Reading a nanobody interface, replacement by replacement

A histidine, whose ring can both pack and hydrogen-bond, stands at the start of a helix, near a strand and its flanking loops. This site belongs to our target, a chimera of Rho guanine nucleotide exchange factor 11 and C-X-C chemokine receptor type 2.

The target sequence is: MTGLVQRCVIIQKDQHGFGFTVSGDRIVLVQSVRPGGAAMKAGVKEGDRIIKVNGTMVTNSSHLEVVKLIKSGAYVALTLLGSSTSTTL

The binder, a nanobody, starts as: EVQLQESGGGLVQAGGSLRLSCAASGRTFSINAMGWFRQAPGKEREFVAEIRWSSGRTYYADSVKGRFTISRDNAKNTVYLQMNSLKPEDTAVYYCAAELIGSVDDYYWGQGTQVTVSS

Structure prediction before any mutation:
């Protein structure tokens, strides 16, 4: 069984920030996640697609636009679209 | 540890053109993306244009498509915004932004340059 799973995570910035990077042109993906960082602890995984930032749809947003929204506060709520249940590989 | 310096703003009549520049200095080897945002009085800072450093792909806000062109000079670590067919609603402070490779937390702003379009 395969498919994409949508989920929401809340990341609280720590003293080293949120602890992830993003990539993509029209589809913004989590590129890397810092080991032991806030994003990893919140369950963010490489390859997750960012669908919403703080409830705002970003599926037609640029990379810099998405990053601006993420940095707007001390925490961020992300709606993520991840790989299917196979993320348990 | 990246400094961004905008230039090229000014007063221009509607229908006119301006070219903005943003030069990056400091840890420029790590640049992932650069772009432009703008903020009109009493409004939130809004996205204008972006160029991705590795691919060279460009992105524009719907309000500026066909009128504005973003480009870059890799050797100078400089990004440009060519603004054509300017309208009074383009009046704003234009900010350069850069994101460095490593995390979303390495995101930098310039000081801004004023663009005023008179009718």

Every structure and change in binding here is a computational prediction, not an observation. Residues are numbered sequentially along each chain, with no antibody scheme. Each design is made from and compared with the baseline, the best design so far.

Can you tell whether E99L, in CDR3, improves or worsens binding? It is predicted to improve it greatly, and becomes the baseline. The starting nanobody has no reliable placement, whereas this design settles with L99 against target V67. A leucine probably suits that nonpolar helix surface better than a glutamate, which is costly to bury.

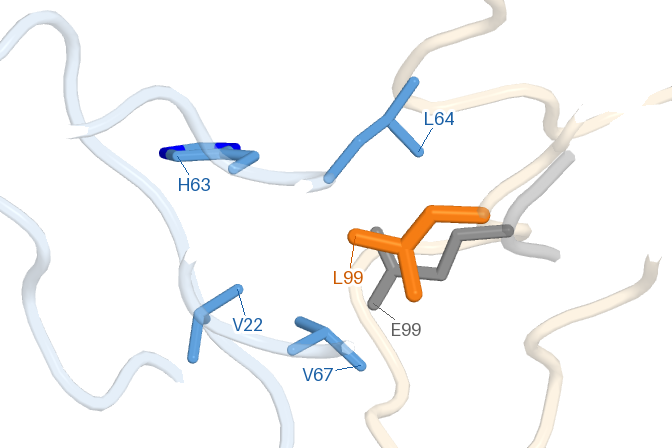
E99L is shown with the old side chain in gray, the new in orange, and target V22, H63, L64 and V67 in blue. These views use one predicted model apiece and draw its polar contacts as dashes; some don't hold up in repeat predictions, and the text doesn't count them.

Does L99A help or hurt? It hurts predicted binding badly, so L99 stays. The leucine rests on target V67, but with alanine the model cannot place the binder with confidence. Being nonpolar seems insufficient here: the side chain also needs reach.

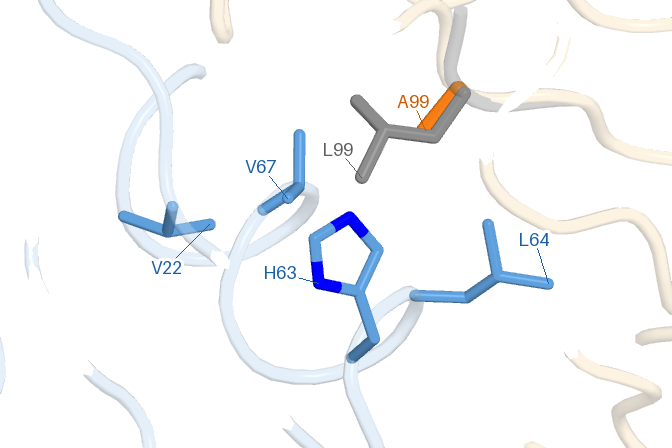
L99A is shown with target V22, H63, L64 and V67.

In your opinion, does R52D + Y59L, in CDR2, push affinity up or down? Far down, the model predicts, and the baseline stands. Binder R52 hydrogen-bonds to the backbone of target G24 and D25, forms a salt bridge with D25 and lies against H63. Binder Y59 bonds to target D25 and touches S62. The new design has no dependable pose. An aspartate may repel target D25, though neither replacement is tested alone.

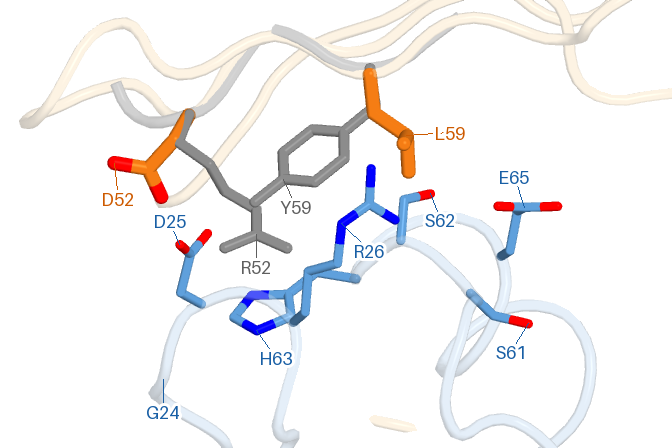
R52D + Y59L is laid onto the baseline pose near target G24, D25, S62 and H63.

What's the likely effect of R52L + G102W? Likely a large loss in predicted binding, so neither is kept. Binder L52 still touches target H63 but cannot make arginine's polar bonds. In CDR3, W102 keeps the backbone bond to target V22 and adds packing on V22, G24 and H63. Binder R57 loses its salt bridge to target D25, and binder N32 its bond to target H63. The gains, including a bond from binder E50 to target H63, apparently cannot repay these losses.

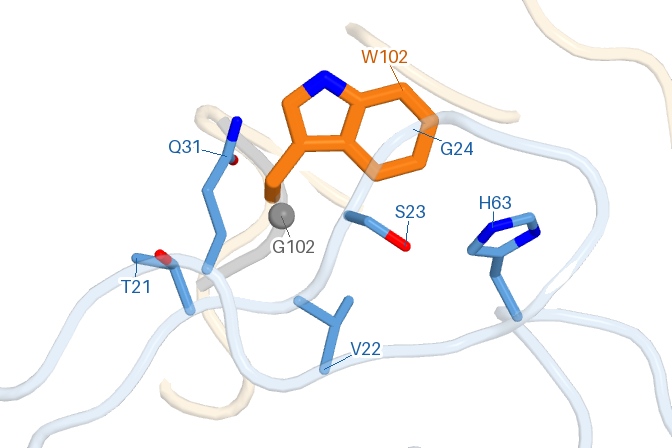
G102W is shown with target V22, G24 and H63.

Would you say M34Y, in CDR1, improves or worsens binding? It worsens it sharply in the model and is dropped. Binder M34 only grazes target L64, yet tyrosine leaves the pose uncertain. The contacts don't explain this; perhaps the ring disturbs the nanobody's own packing.

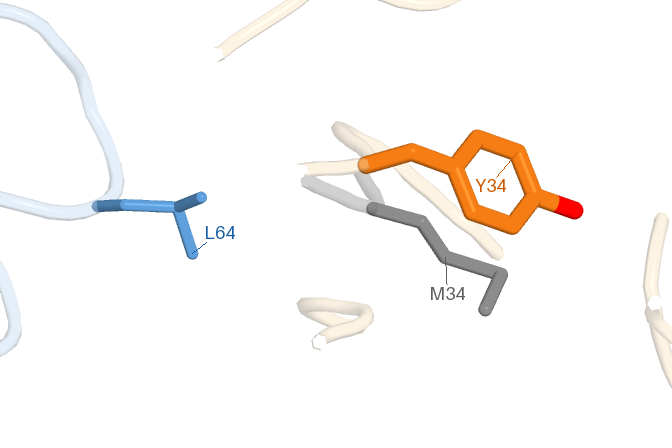
M34Y is shown with target L64.

Does E50K + R57Y, in CDR2, help or hurt? It is predicted to hurt a great deal, and the baseline holds. Binder E50 hydrogen-bonds to target S62 and the backbone of H63 and L64, while binder R57 pairs with target D25. After the replacements, no convincing pose emerges. The exposed amide groups at the start of a helix welcome negative charge, so lysine is plausibly a poor match, though removing the salt bridge may also matter.

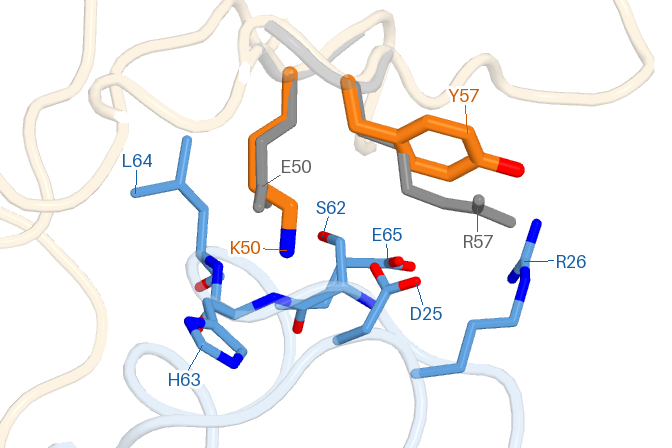
E50K + R57Y is laid onto the baseline pose near target D25, S62, H63 and L64.

Which way do you think I101R + Y107F, in CDR3, pushes affinity? Up, by prediction, and both join the baseline. Position 101 only brushes target T21 and Q31, before and after. Binder F107 still packs against target L64, V67 and K71, but gives up tyrosine's bond to the L64 backbone and its contact with K68. Binder A97 also leaves target L64. These losses don't explain the gain, and neither replacement can claim it alone.

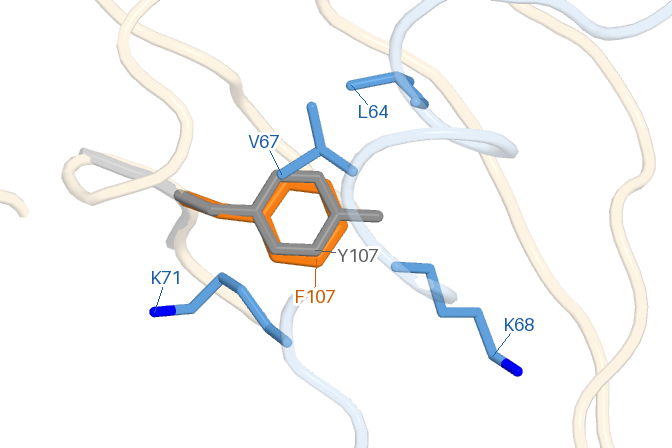
Y107F is shown with target L64, V67, K68 and K71.

What should we expect from Y59R + F107H? A steep loss in computed binding, so both are discarded. In the baseline, binder Y59 rests on target S62, and binder F107 on target L64, V67 and K71. The new design cannot be placed reliably. Histidine may be too polar for that patch, but the arginine could share the blame.

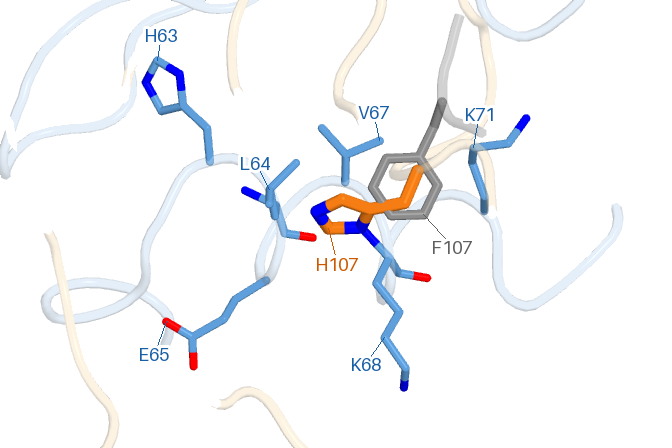
F107H is laid onto the baseline pose near target L64, V67 and K71.

Can you judge whether R52M + L99V improves or worsens binding? It worsens predicted binding, and the baseline is unchanged. Binder M52 lies against target G24 and H63, without arginine's hydrogen bonds or its salt bridge to D25. Binder V99 touches target H63 and L64 as well as V67, while binder V104 loses target V67 and binder E50 loses its bond to target S62. Again, new packing seems a poor trade for polar bonds.

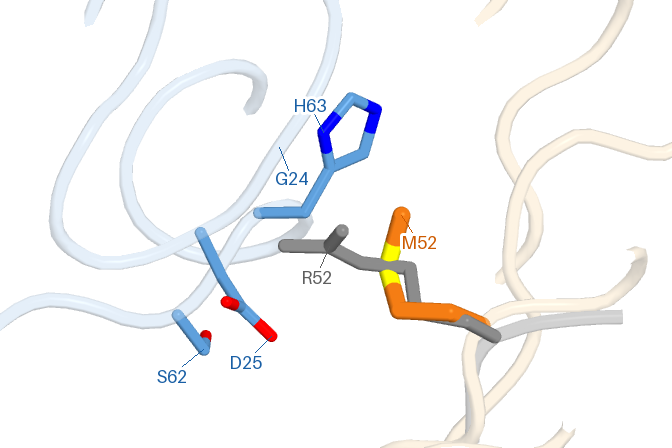
R52M is shown with target G24, D25, S62 and H63.

Does G35F + E50Y help or hurt? It hurts severely in the prediction and is set aside. Binder G35, in CDR1, scarcely meets target L64, and binder E50 caps the start of the target helix. With both rings in place, the model finds no trustworthy pose. Crowding, loss of the cap, or both could be responsible.

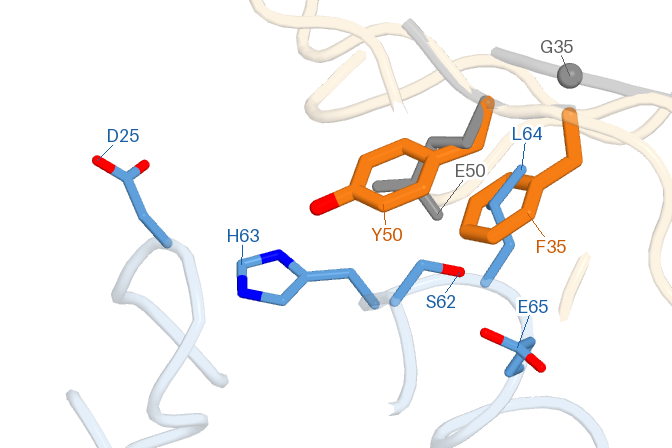
G35F + E50Y is laid onto the baseline pose near target S62, H63 and L64.

What's your view: does D105N, in CDR3, move affinity up or down? Well down, as modelled, so D105 stays. The aspartate nestles against target G17 and F18 and hydrogen-bonds to the backbone of F18 and G19. Asparagine bonds to the backbone of target H16 instead. As the side chains are similar in size, the loop's amide groups probably prefer the charged carboxylate.

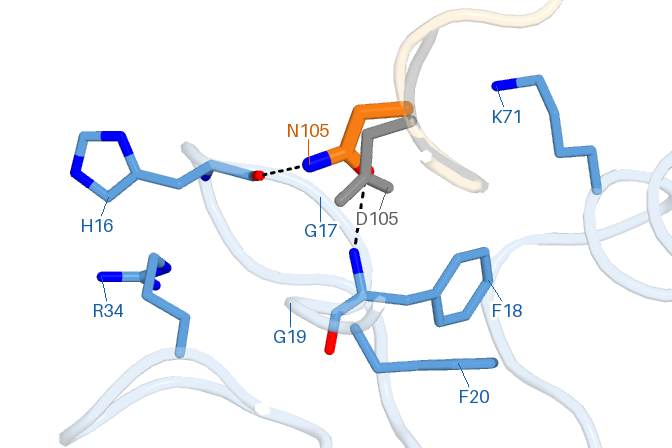
D105N is shown with target H16, G17, F18 and G19.

What's the likely effect of D105F? Likely a large drop in predicted binding, and the baseline remains. Phenylalanine cannot make aspartate's bonds to target F18 and G19, and the binder's placement becomes doubtful. Nonpolar bulk appears to be no substitute for the carboxylate.

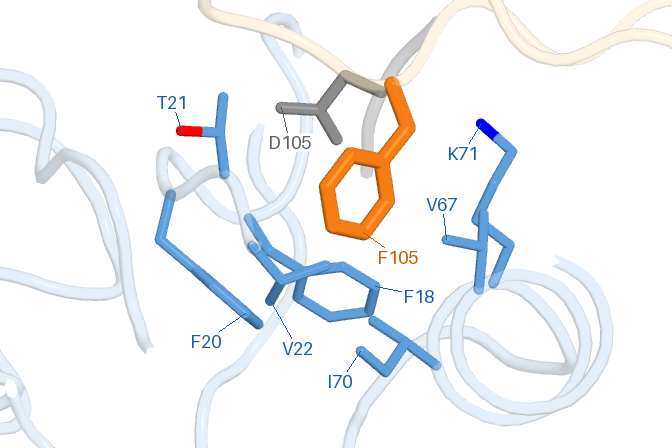
D105F is shown with target F18, F20, V67 and K71.

Can you tell whether D105G + F107G improves or worsens binding? It is computed to worsen it greatly and is not kept. The design strips away the side chains that meet the target's F18 loop and its helix, and no secure pose remains. Glycines may also make CDR3 floppier, though these effects cannot be separated.

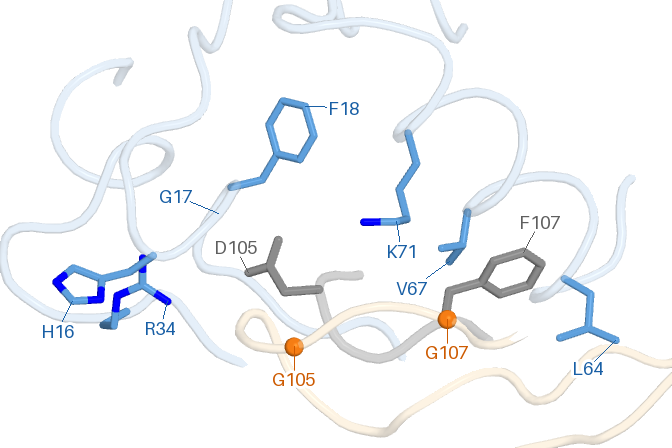
D105G + F107G is laid onto the baseline pose near target G17, F18, L64, V67 and K71.

Does R101P help or hurt? It hurts modelled binding heavily, so R101 stays. Either residue only skims target T21 and Q31, but with proline the neighboring binder G102 loses its backbone bond to target V22. Proline's restricted backbone probably pulls CDR3 out of line with the target strand, and a new bond from binder Y59 to the backbone of target D25 does not rescue the design.

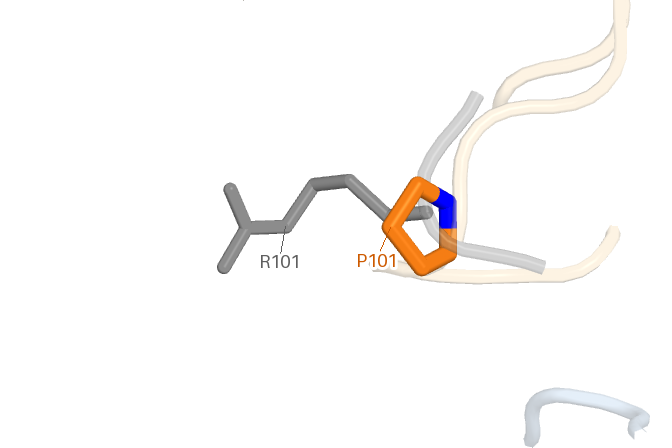
R101P is shown with no target residue near enough to draw.

Would you expect G102L + S103Q to push affinity up or down? Far down, the model says, and neither is carried forward. Binder L102 keeps the backbone bond to target V22 and adds packing there. Binder Q103 leans on target T21, which serine hardly reaches. However, binder V104 loses contact with target F18, suggesting that the extra bulk shifts the loop in its seat.

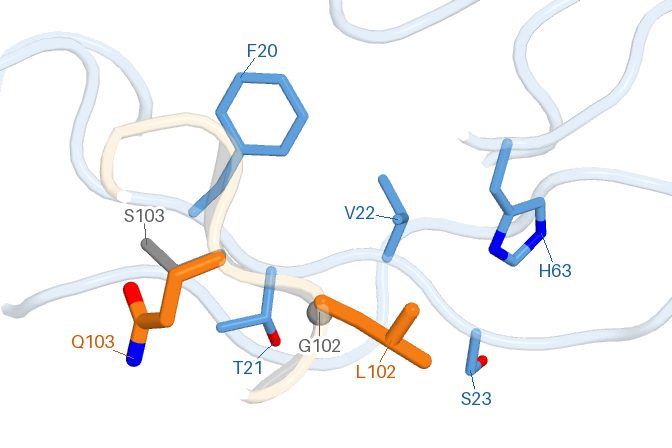
G102L + S103Q is shown with target F20, T21 and V22.

What is A33S + A98I likely to do? It brings a gain in predicted binding and becomes the baseline. In CDR1, A33 packs against target L64, whereas S33 only grazes target H63 and L64. In CDR3, position 98 hardly touches target L64 either way. Binder E50 loses its packing on target H63, and binder R52 its hydrogen bond to that residue. The contacts leave this gain unexplained, and neither replacement is isolated.

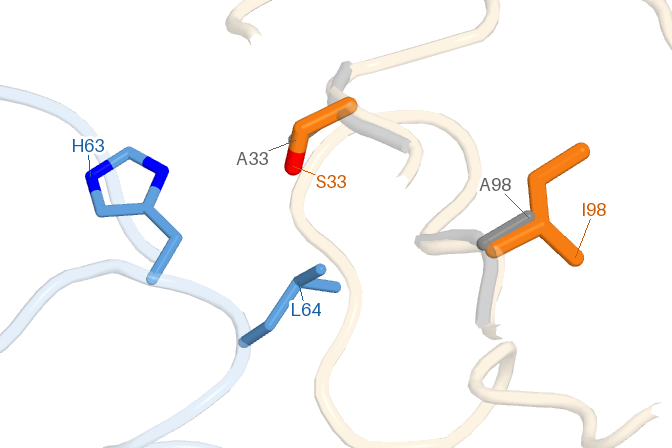
A33S + A98I is shown with target H63 and L64.

The best design overall carries A33S + A98I + E99L + I101R + Y107F. It has a confidently modelled interface and is predicted to bind far better than the start.

Its sequence is: EVQLQESGGGLVQAGGSLRLSCAASGRTFSINSMGWFRQAPGKEREFVAEIRWSSGRTYYADSVKGRFTISRDNAKNTVYLQMNSLKPEDTAVYYCAILLRGSVDDFYWGQGTQVTVSS

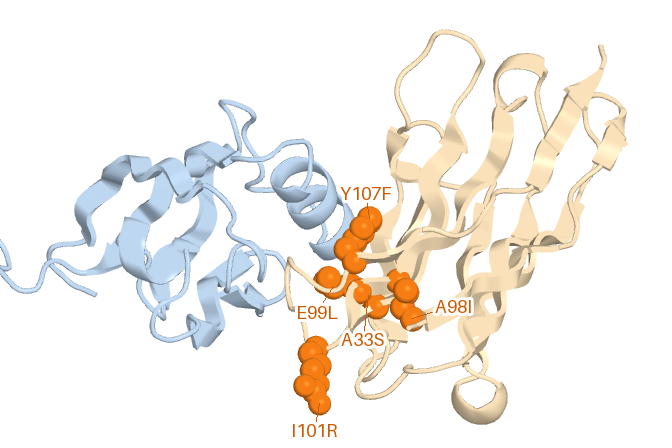
The whole final complex shows the target in pale blue and the binder in pale orange, with side chains that differ from the start as orange spheres.

What, then, does this target want? Along its helix, the predictions favor sizable nonpolar side chains: leucine at binder position 99 against target V67, and phenylalanine at binder position 107 against target L64, V67 and K71. Along its strand, they favor backbone pairing of binder G102 and V104 with target V22 and F20, with the valine tucked among target F18, F20, V67 and I70.

Around that core, they favor acids facing the target backbone, with binder D105 at the F18 and G19 loop and binder E50 at the start of the helix. The favored design also keeps binder R52 by target G24 and H63, and binder R57 and Y59 on target D25. The predictions argue against glutamate or alanine at binder position 99, tyrosine at 34, proline at 101 and losing the carboxylate at 105. Less certainly, since those replacements come in pairs, they discourage bulk at 35, 102 and 103, histidine or glycine at 107, and trading CDR2's polar bonds for packing.